A binder for this site on an acyl carrier protein from Bacillales faces a mixed surface. Helices present leucine and valine side chains beside glutamate carboxylates, and a neighbouring loop exposes backbone groups. The problem is to cover the hydrocarbon without burying polar atoms unpartnered. All structures and binding effects here are computational predictions, and none was measured.

Target sequence: MSVKKQVCVLLSDQGCGVLPVDEIGEDMGLFEIGFDSLRYMEFIVLLEEHYGIQWPDDALEISSATKVKDMIGVLEGCL

Starting nanobody, numbered sequentially along the chain: QVQLVESGGGLVQAGGSLRLSCGASGTDFSKFRFGWYRQASGKQRELVASISPSGKTIYADSVKGRFTISRDNAKNTVYLQMNSLKPEDTAVYYCKALLFSDGHIYNYWGQGTQVTVSS

Here is the predicted structure of the unmutated complex.
């Protein structure tokens, strides 16, 4: 399973989120797919433990402009 | 296969305490991330607290300082200690287990336990 697919599944109701995976697109905002700060932190901790990485401090803050593809990009940069 | 069974819910006066338990059956308990979620009538289910395999905890702001999540890997049990309960904590509380391993996702929910906090 690709990193992109794994991220989308973890953002879905199969992971930390509320939407089915097939309703999650890379161009959608994190708040648009039903995330808040708490679900976001759960997602980050899950990624850190699964991949054995440390999420960059300058990427911890999110806004209404933060998109799924931004999360994929940060994760890929840590691998 | 993992099965999750919540217990410890009930009716309690505001300011009181309850301890919820989530008993898990199956293999690989220590590898799972567990969370407590709650759903009040007419509202969406929300994350209350979670605990990672390494013991890292995350809390909703509304419960921080009042609730404590913990796990006992020897007993295959996750707990939610709820102190200083308020009427707004009234909800069905669900236990959730999540494991992401070897390209497979294992995601399980319990049946829920009702917590009612009276004023």

Each variant was compared with the baseline, the best design up to that point, initially this nanobody.

## Variant 1: Ser52 and Asn107

S52W+N107H was predicted to strongly disfavor binding. In the binder, Ser52 of CDR2 had hydrogen-bonded to target Glu49, while Asn107 of CDR3 had bonded to the target's Asp13 backbone and rested against Gln14. The variant could not be placed reliably, perhaps because rings fitted poorly where compact polar groups had been.

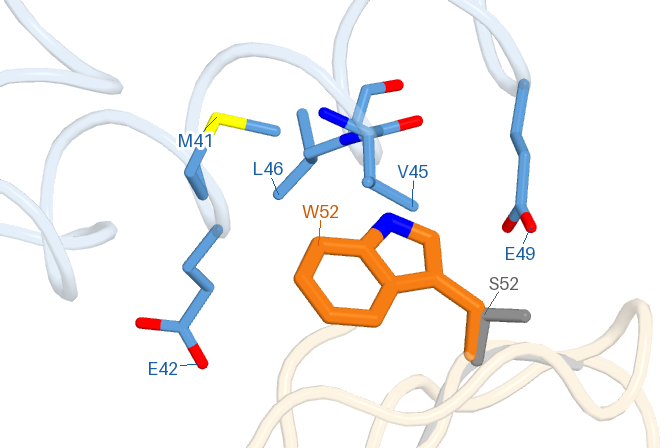
S52W overlaid on the baseline pose near target Glu42, Val45 and Glu49, with the old side chain gray, the new one orange and target residues blue. In every panel, a dashed line is a polar contact in that particular model; the description keeps to bonds found in a majority of the models.

## Variant 2: Pro53 and Phe100

P53K+F100N was a predicted setback. Binder Pro53 had only grazed target Glu49, but Phe100 in CDR3 had lain against target Gln6, Leu10 and His50. No dependable pose emerged. Asparagine would cover that patch poorly, and removing proline may have loosened CDR2.

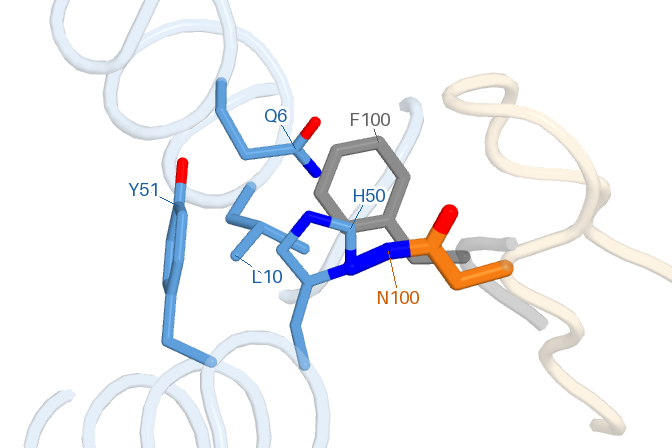
F100N beside target Gln6, Leu10, His50 and Tyr51.

## Variant 3: Leu98 and Ile105

L98R+I105F made for a much worse binder in the model. In CDR3, Leu98 had contacted target Gly15 and Leu46, and Ile105 had met target Val9. The new arrangement was uncertain, but a charge and a bulky ring could each have disturbed these nonpolar contacts.

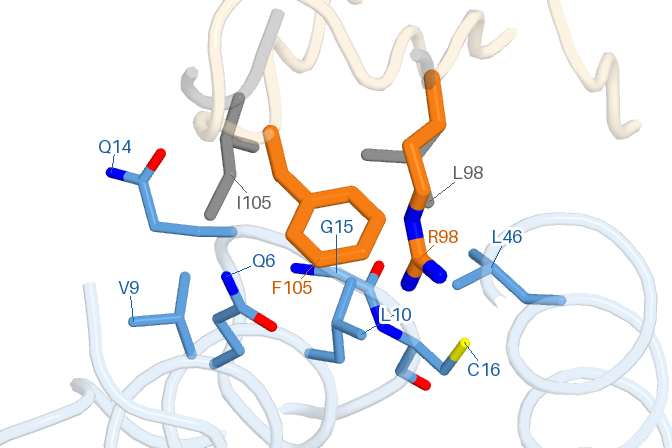
L98R+I105F overlaid on the baseline pose near target Val9, Leu10, Gly15 and Leu46.

## Variant 4: Ile58 and Leu98

Checked in silico, I58Y+L98N looked like a large downgrade. Ile58 in CDR2 had spanned target Met41, Glu42 and Val45. No reliable complex resulted. Tyrosine may have crowded that helix, while asparagine put a polar amide where binder Leu98 had covered target Leu46.

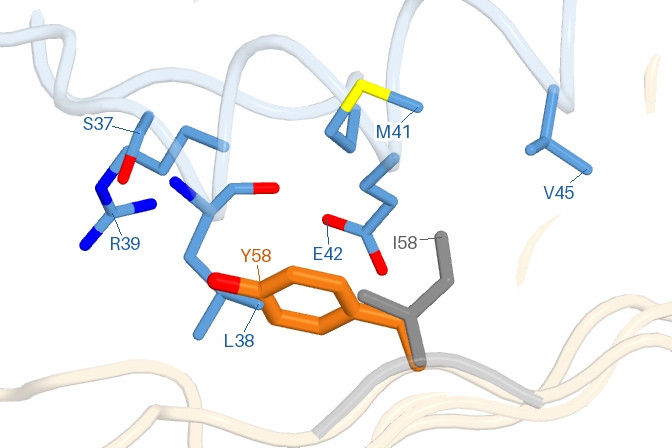
I58Y overlaid on the baseline pose near target Leu38, Met41, Glu42 and Val45.

## Variant 5: Ser52 and Asn107

S52R+N107S was expected to make the nanobody bind much worse. Arginine could in principle pair with target Glu49, yet no convincing pose appeared. It may have been too long to replace serine's close hydrogen bond, or the new Ser107 too short to reach the target's Asp13 backbone.

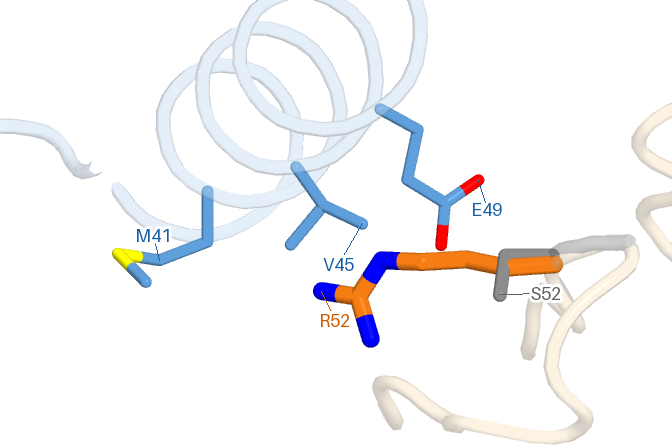
S52R overlaid on the baseline pose near target Met41, Val45 and Glu49.

## Variant 6: Leu98 and Asn107

L98I+N107K strongly disfavored binding in the prediction, and its placement was unresolved. Isoleucine branches nearer the backbone than leucine, possibly spoiling the fit against target Gly15 and Leu46. Lysine also removed the amide that had engaged the target's loop.

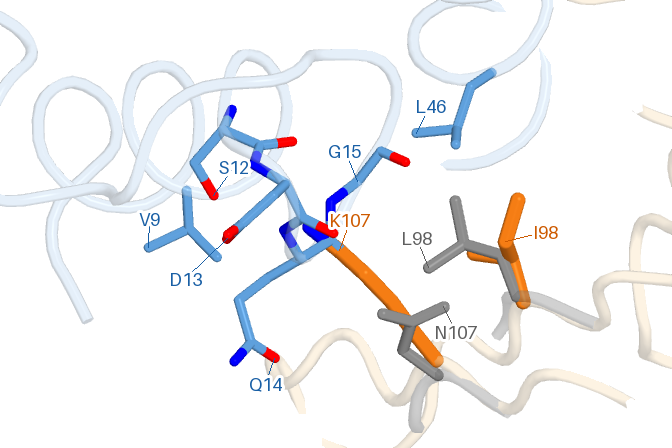
L98I+N107K overlaid on the baseline pose near target Asp13, Gln14, Gly15 and Leu46.

## Variant 7: Leu98 and Gly103

L98I+G103D was a computed setback, without a trustworthy pose. Gly103 in CDR3 had scarcely met target Met1, although replacing glycine can strain a loop. The recurrence of L98I suggested that shape mattered at position 98, but its effect was never isolated.

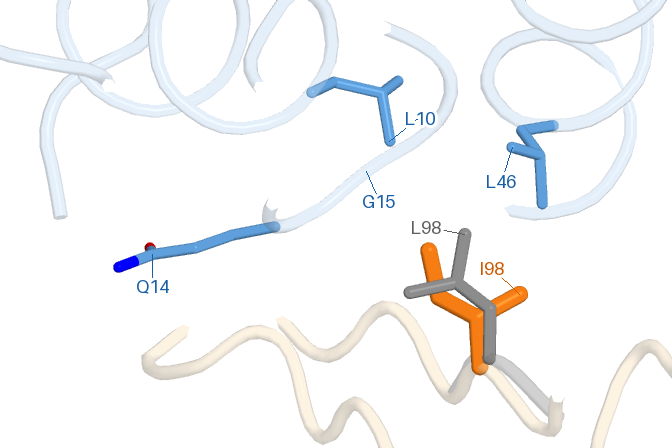
L98I beside target Leu10, Gln14, Gly15 and Leu46.

## Variant 8: Ser54 and Ile105

S54A+I105L made for a far worse predicted binder. Alanine removed the CDR2 hydroxyl that had bonded to target Glu49, and leucine reshaped the side chain facing target Val9. With no secure pose, either change could have been responsible.

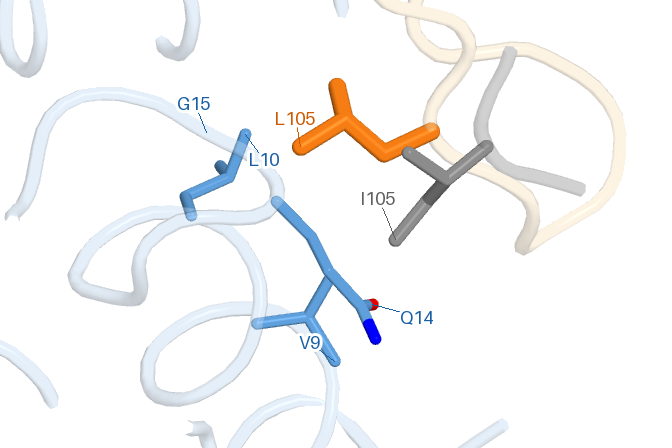
I105L beside target Val9, Leu10, Gln14 and Gly15.

## Variant 9: Arg33 and Ser54

In silico, R33L+S54K looked like a large upgrade, and it became the baseline. Arg33 in CDR1 had leaned on target Val45, whereas leucine settled against target Glu42 and Leu46. Binder Lys54 lay along target Glu49 and hydrogen-bonded to it through the backbone, replacing serine's bond without forming a salt bridge.

Nearby, binder Ser50 gained packing and a hydrogen bond with target Glu42, while binder Ile58 lost target Val45. The compact leucine plausibly let the helix seat better, though the two changes shared the credit.

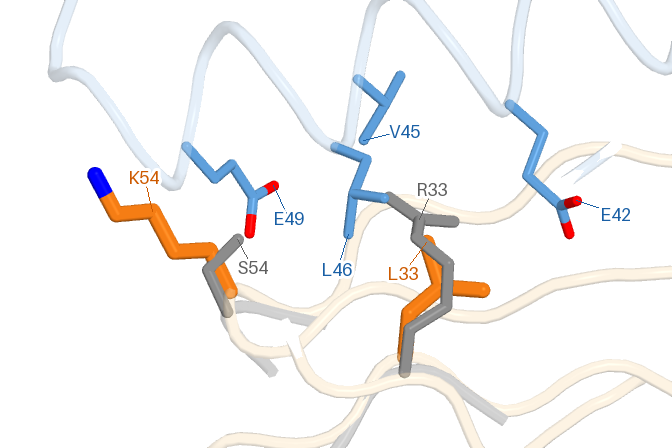
R33L+S54K beside target Glu42, Val45, Leu46 and Glu49.

## Variant 10: Ser101 and Ile105

S101T+I105T was predicted to make the nanobody bind better, and both changes were carried forward. In the new baseline, binder Ile105 had touched target Gln6, Val9 and Leu10. Threonine gave up Gln6, kept the other two, and added packing and a hydrogen bond to target Gln14 at its backbone. Its small branched shape apparently suited this boundary between helix and loop.

Binder Thr101, like serine, only brushed target His50. Elsewhere, binder His104 gained target Met1, Phe100 lost target Gln6, and framework Arg45 lost its backbone bond to target Arg39.

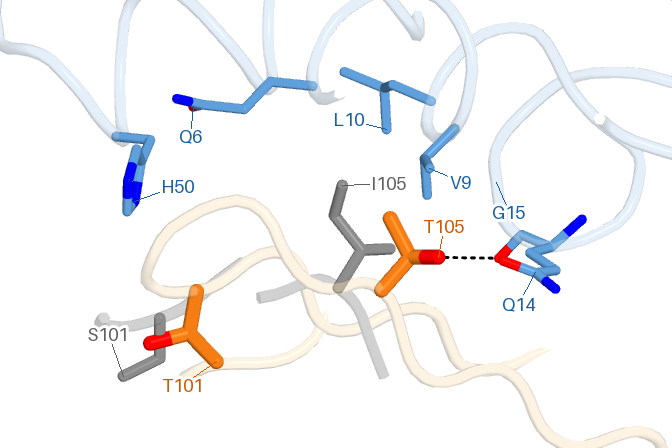
S101T+I105T beside target Val9, Leu10, Gln14 and His50.

## Variant 11: Lys54 and His104

K54H+H104W strongly disfavored modelled binding. Binder His54 kept lysine's contacts with target Glu49 and added a hydrogen bond, while Trp104 rested on target Met1 as histidine had. These contacts did not explain the decline, although losing a positive charge near an acidic helix may have contributed.

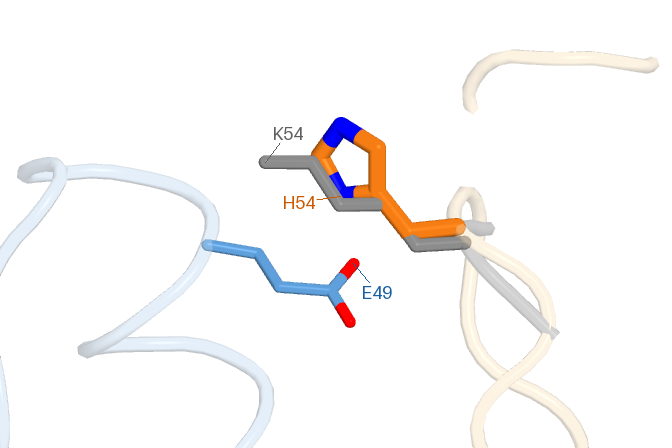
K54H beside target Glu49.

## Variant 12: Ser52 and Pro53

S52D+P53L was a major predicted setback. Aspartate put a negative charge where binder Ser52 had bonded to target Glu49, inviting repulsion, and leucine removed proline's backbone restraint. The pose was too uncertain to confirm either explanation.

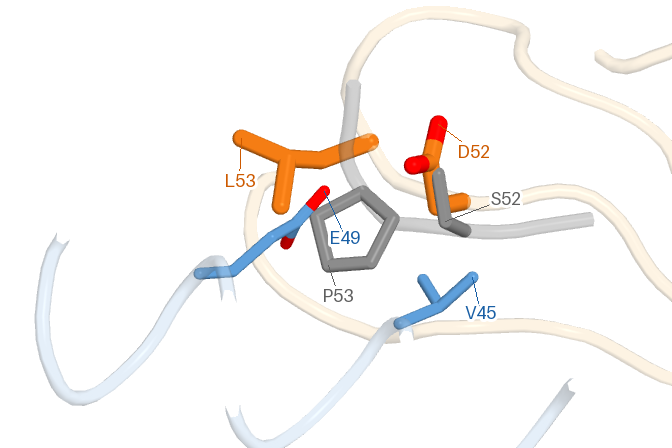
S52D+P53L beside target Val45 and Glu49.

## Variant 13: Pro53 and Phe100

By computation, P53V+F100S made for a much worse binder, with no settled pose. In this baseline, binder Phe100 had covered target Leu10, Leu47 and His50. Serine would leave that largely nonpolar patch unfilled, though proline's loss again complicated the interpretation.

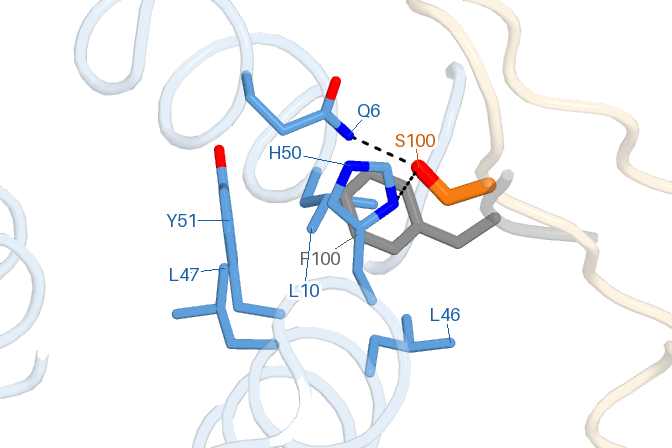
F100S beside target Leu10, Leu46, Leu47 and His50.

## Variant 14: Pro53 and Lys54

P53H+K54R looked like a large downgrade in silico. Binder Arg54 formed a salt bridge with target Glu48 but abandoned Glu49, and binder His53 grazed target Val45 instead of Glu49. Binder Ser50 also lost packing on target Glu42, Thr105 lost target Leu10, and Asn107 lost a bond to the target's Gln14 backbone. The new ion pair seemingly came with a shift that loosened the wider interface.

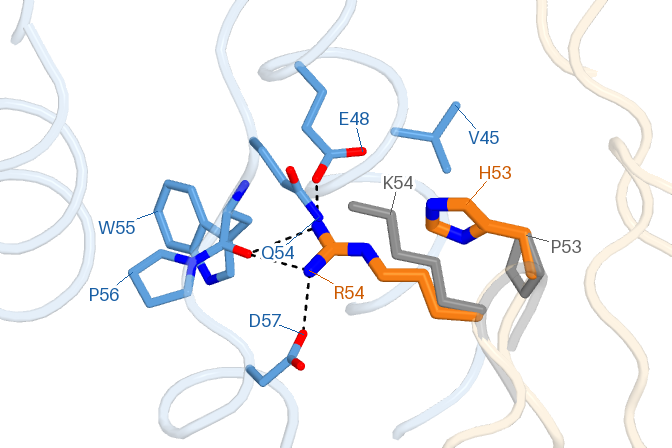
P53H+K54R near target Val45 and Glu48, with the old binder overlaid on the new pose.

## Variant 15: Leu98 and Asp102

L98Y+D102R was expected to make the nanobody bind far worse, and no clear pose was found. Tyrosine may have overfilled the space by target Gly15 and Leu46. Binder Asp102 had only skimmed target His50, but reversing its charge could also have mattered.

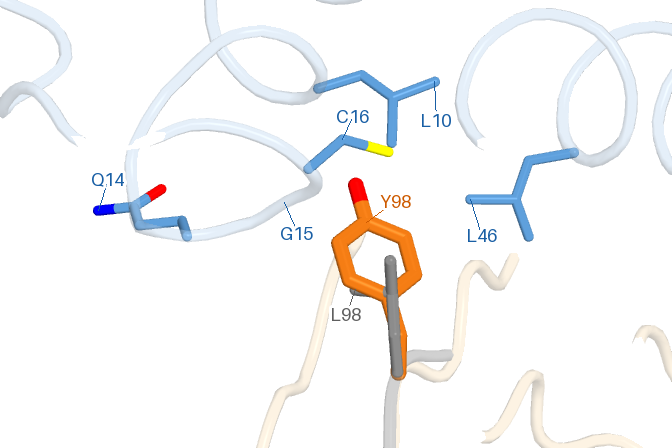
L98Y overlaid on the baseline pose near target Leu10, Gly15, Cys16 and Leu46.

## Variant 16: Phe100 and Thr105

F100L+T105V favored predicted binding and became the baseline. Binder Leu100 retained target Leu10 and His50, exchanged Leu47 for Gln6 and Leu46, and made a backbone hydrogen bond with His50. Binder Val105 kept target Val9 and Leu10 but released Gln14.

Binder Thr101 gained a backbone bond to target Gln6, and Asp102 bonded to target His50. Binder His104 lost its packing on target Met1, and Asn107 its bond to the target's Gln14 backbone. Together, the aliphatic side chains appeared to seat CDR3 more favorably, even at the cost of threonine's hydrogen bond.

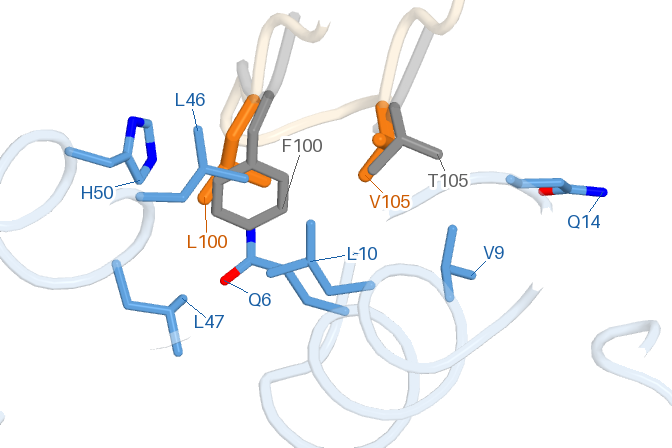
F100L+T105V beside target Gln6, Val9, Leu10, Leu46 and His50.

## Variant 17: Thr101 and Asn107

T101Q+N107T was a neutral change in the prediction and was not retained. Binder Gln101 lost the bond to target Gln6, and Thr107 bonded to the target's Gln14 backbone instead of Asp13. Binder Lys96 gained a salt bridge with target Glu42, while Leu100 lost target Gln6, Leu10 and Leu46. Gains and losses apparently balanced.

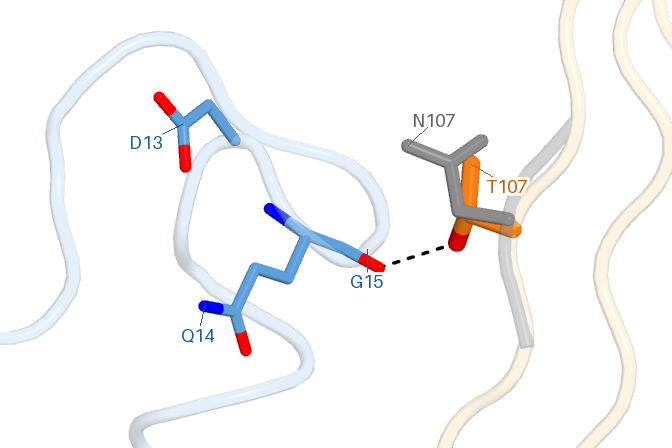
N107T beside target Asp13, Gln14 and Gly15.

## What the predictions favor

Variant 16 was the best overall, carrying R33L+S54K+F100L+S101T+I105V. Its interface was modelled with confidence, and its predicted binding far exceeded that of the start.

Final sequence: QVQLVESGGGLVQAGGSLRLSCGASGTDFSKFLFGWYRQASGKQRELVASISPKGKTIYADSVKGRFTISRDNAKNTVYLQMNSLKPEDTAVYYCKALLLTDGHVYNYWGQGTQVTVSS

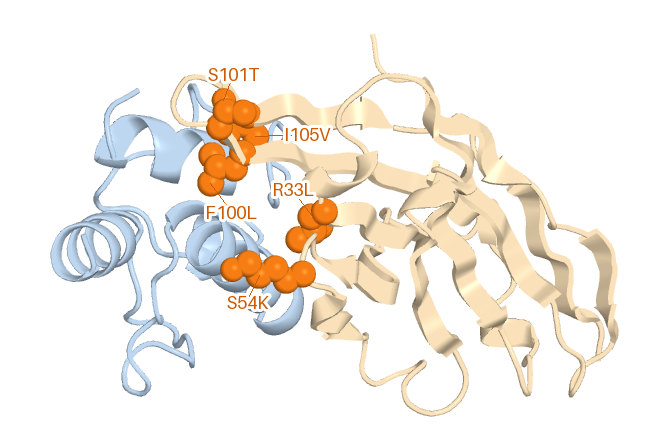
The final complex, with the target pale blue, the binder pale orange and side chains that differ from the start as orange spheres.

Since changes always came in pairs, individual preferences remained inferences. The predictions favored a moderately sized aliphatic core in the binder: Leu33 against target Glu42 and Leu46, Leu98 against Gly15, Leu100 against Leu10, Leu46 and His50, and a small branched residue at 105 against Val9 and Leu10. Binder Leu47 and Ile58 covered target Leu38 and Glu42.

Around this core, they favored well-placed polar partners. Binder Tyr37 and Ser50 served target Glu42, Ser52 and Lys54 engaged target Glu49, and Thr101 and Asp102 met target Gln6 and His50. Binder Lys96 and Asn107 held the backbone of the target's loop, with threonine at 107 tolerated in one pairing.

The changes to avoid, on these predictions, were bulk or charge at binder position 52, any of the tested replacements for Pro53 or Leu98, small polar residues at 100, and leucine or phenylalanine at 105. An added hydrogen bond or salt bridge did not by itself ensure better predicted binding.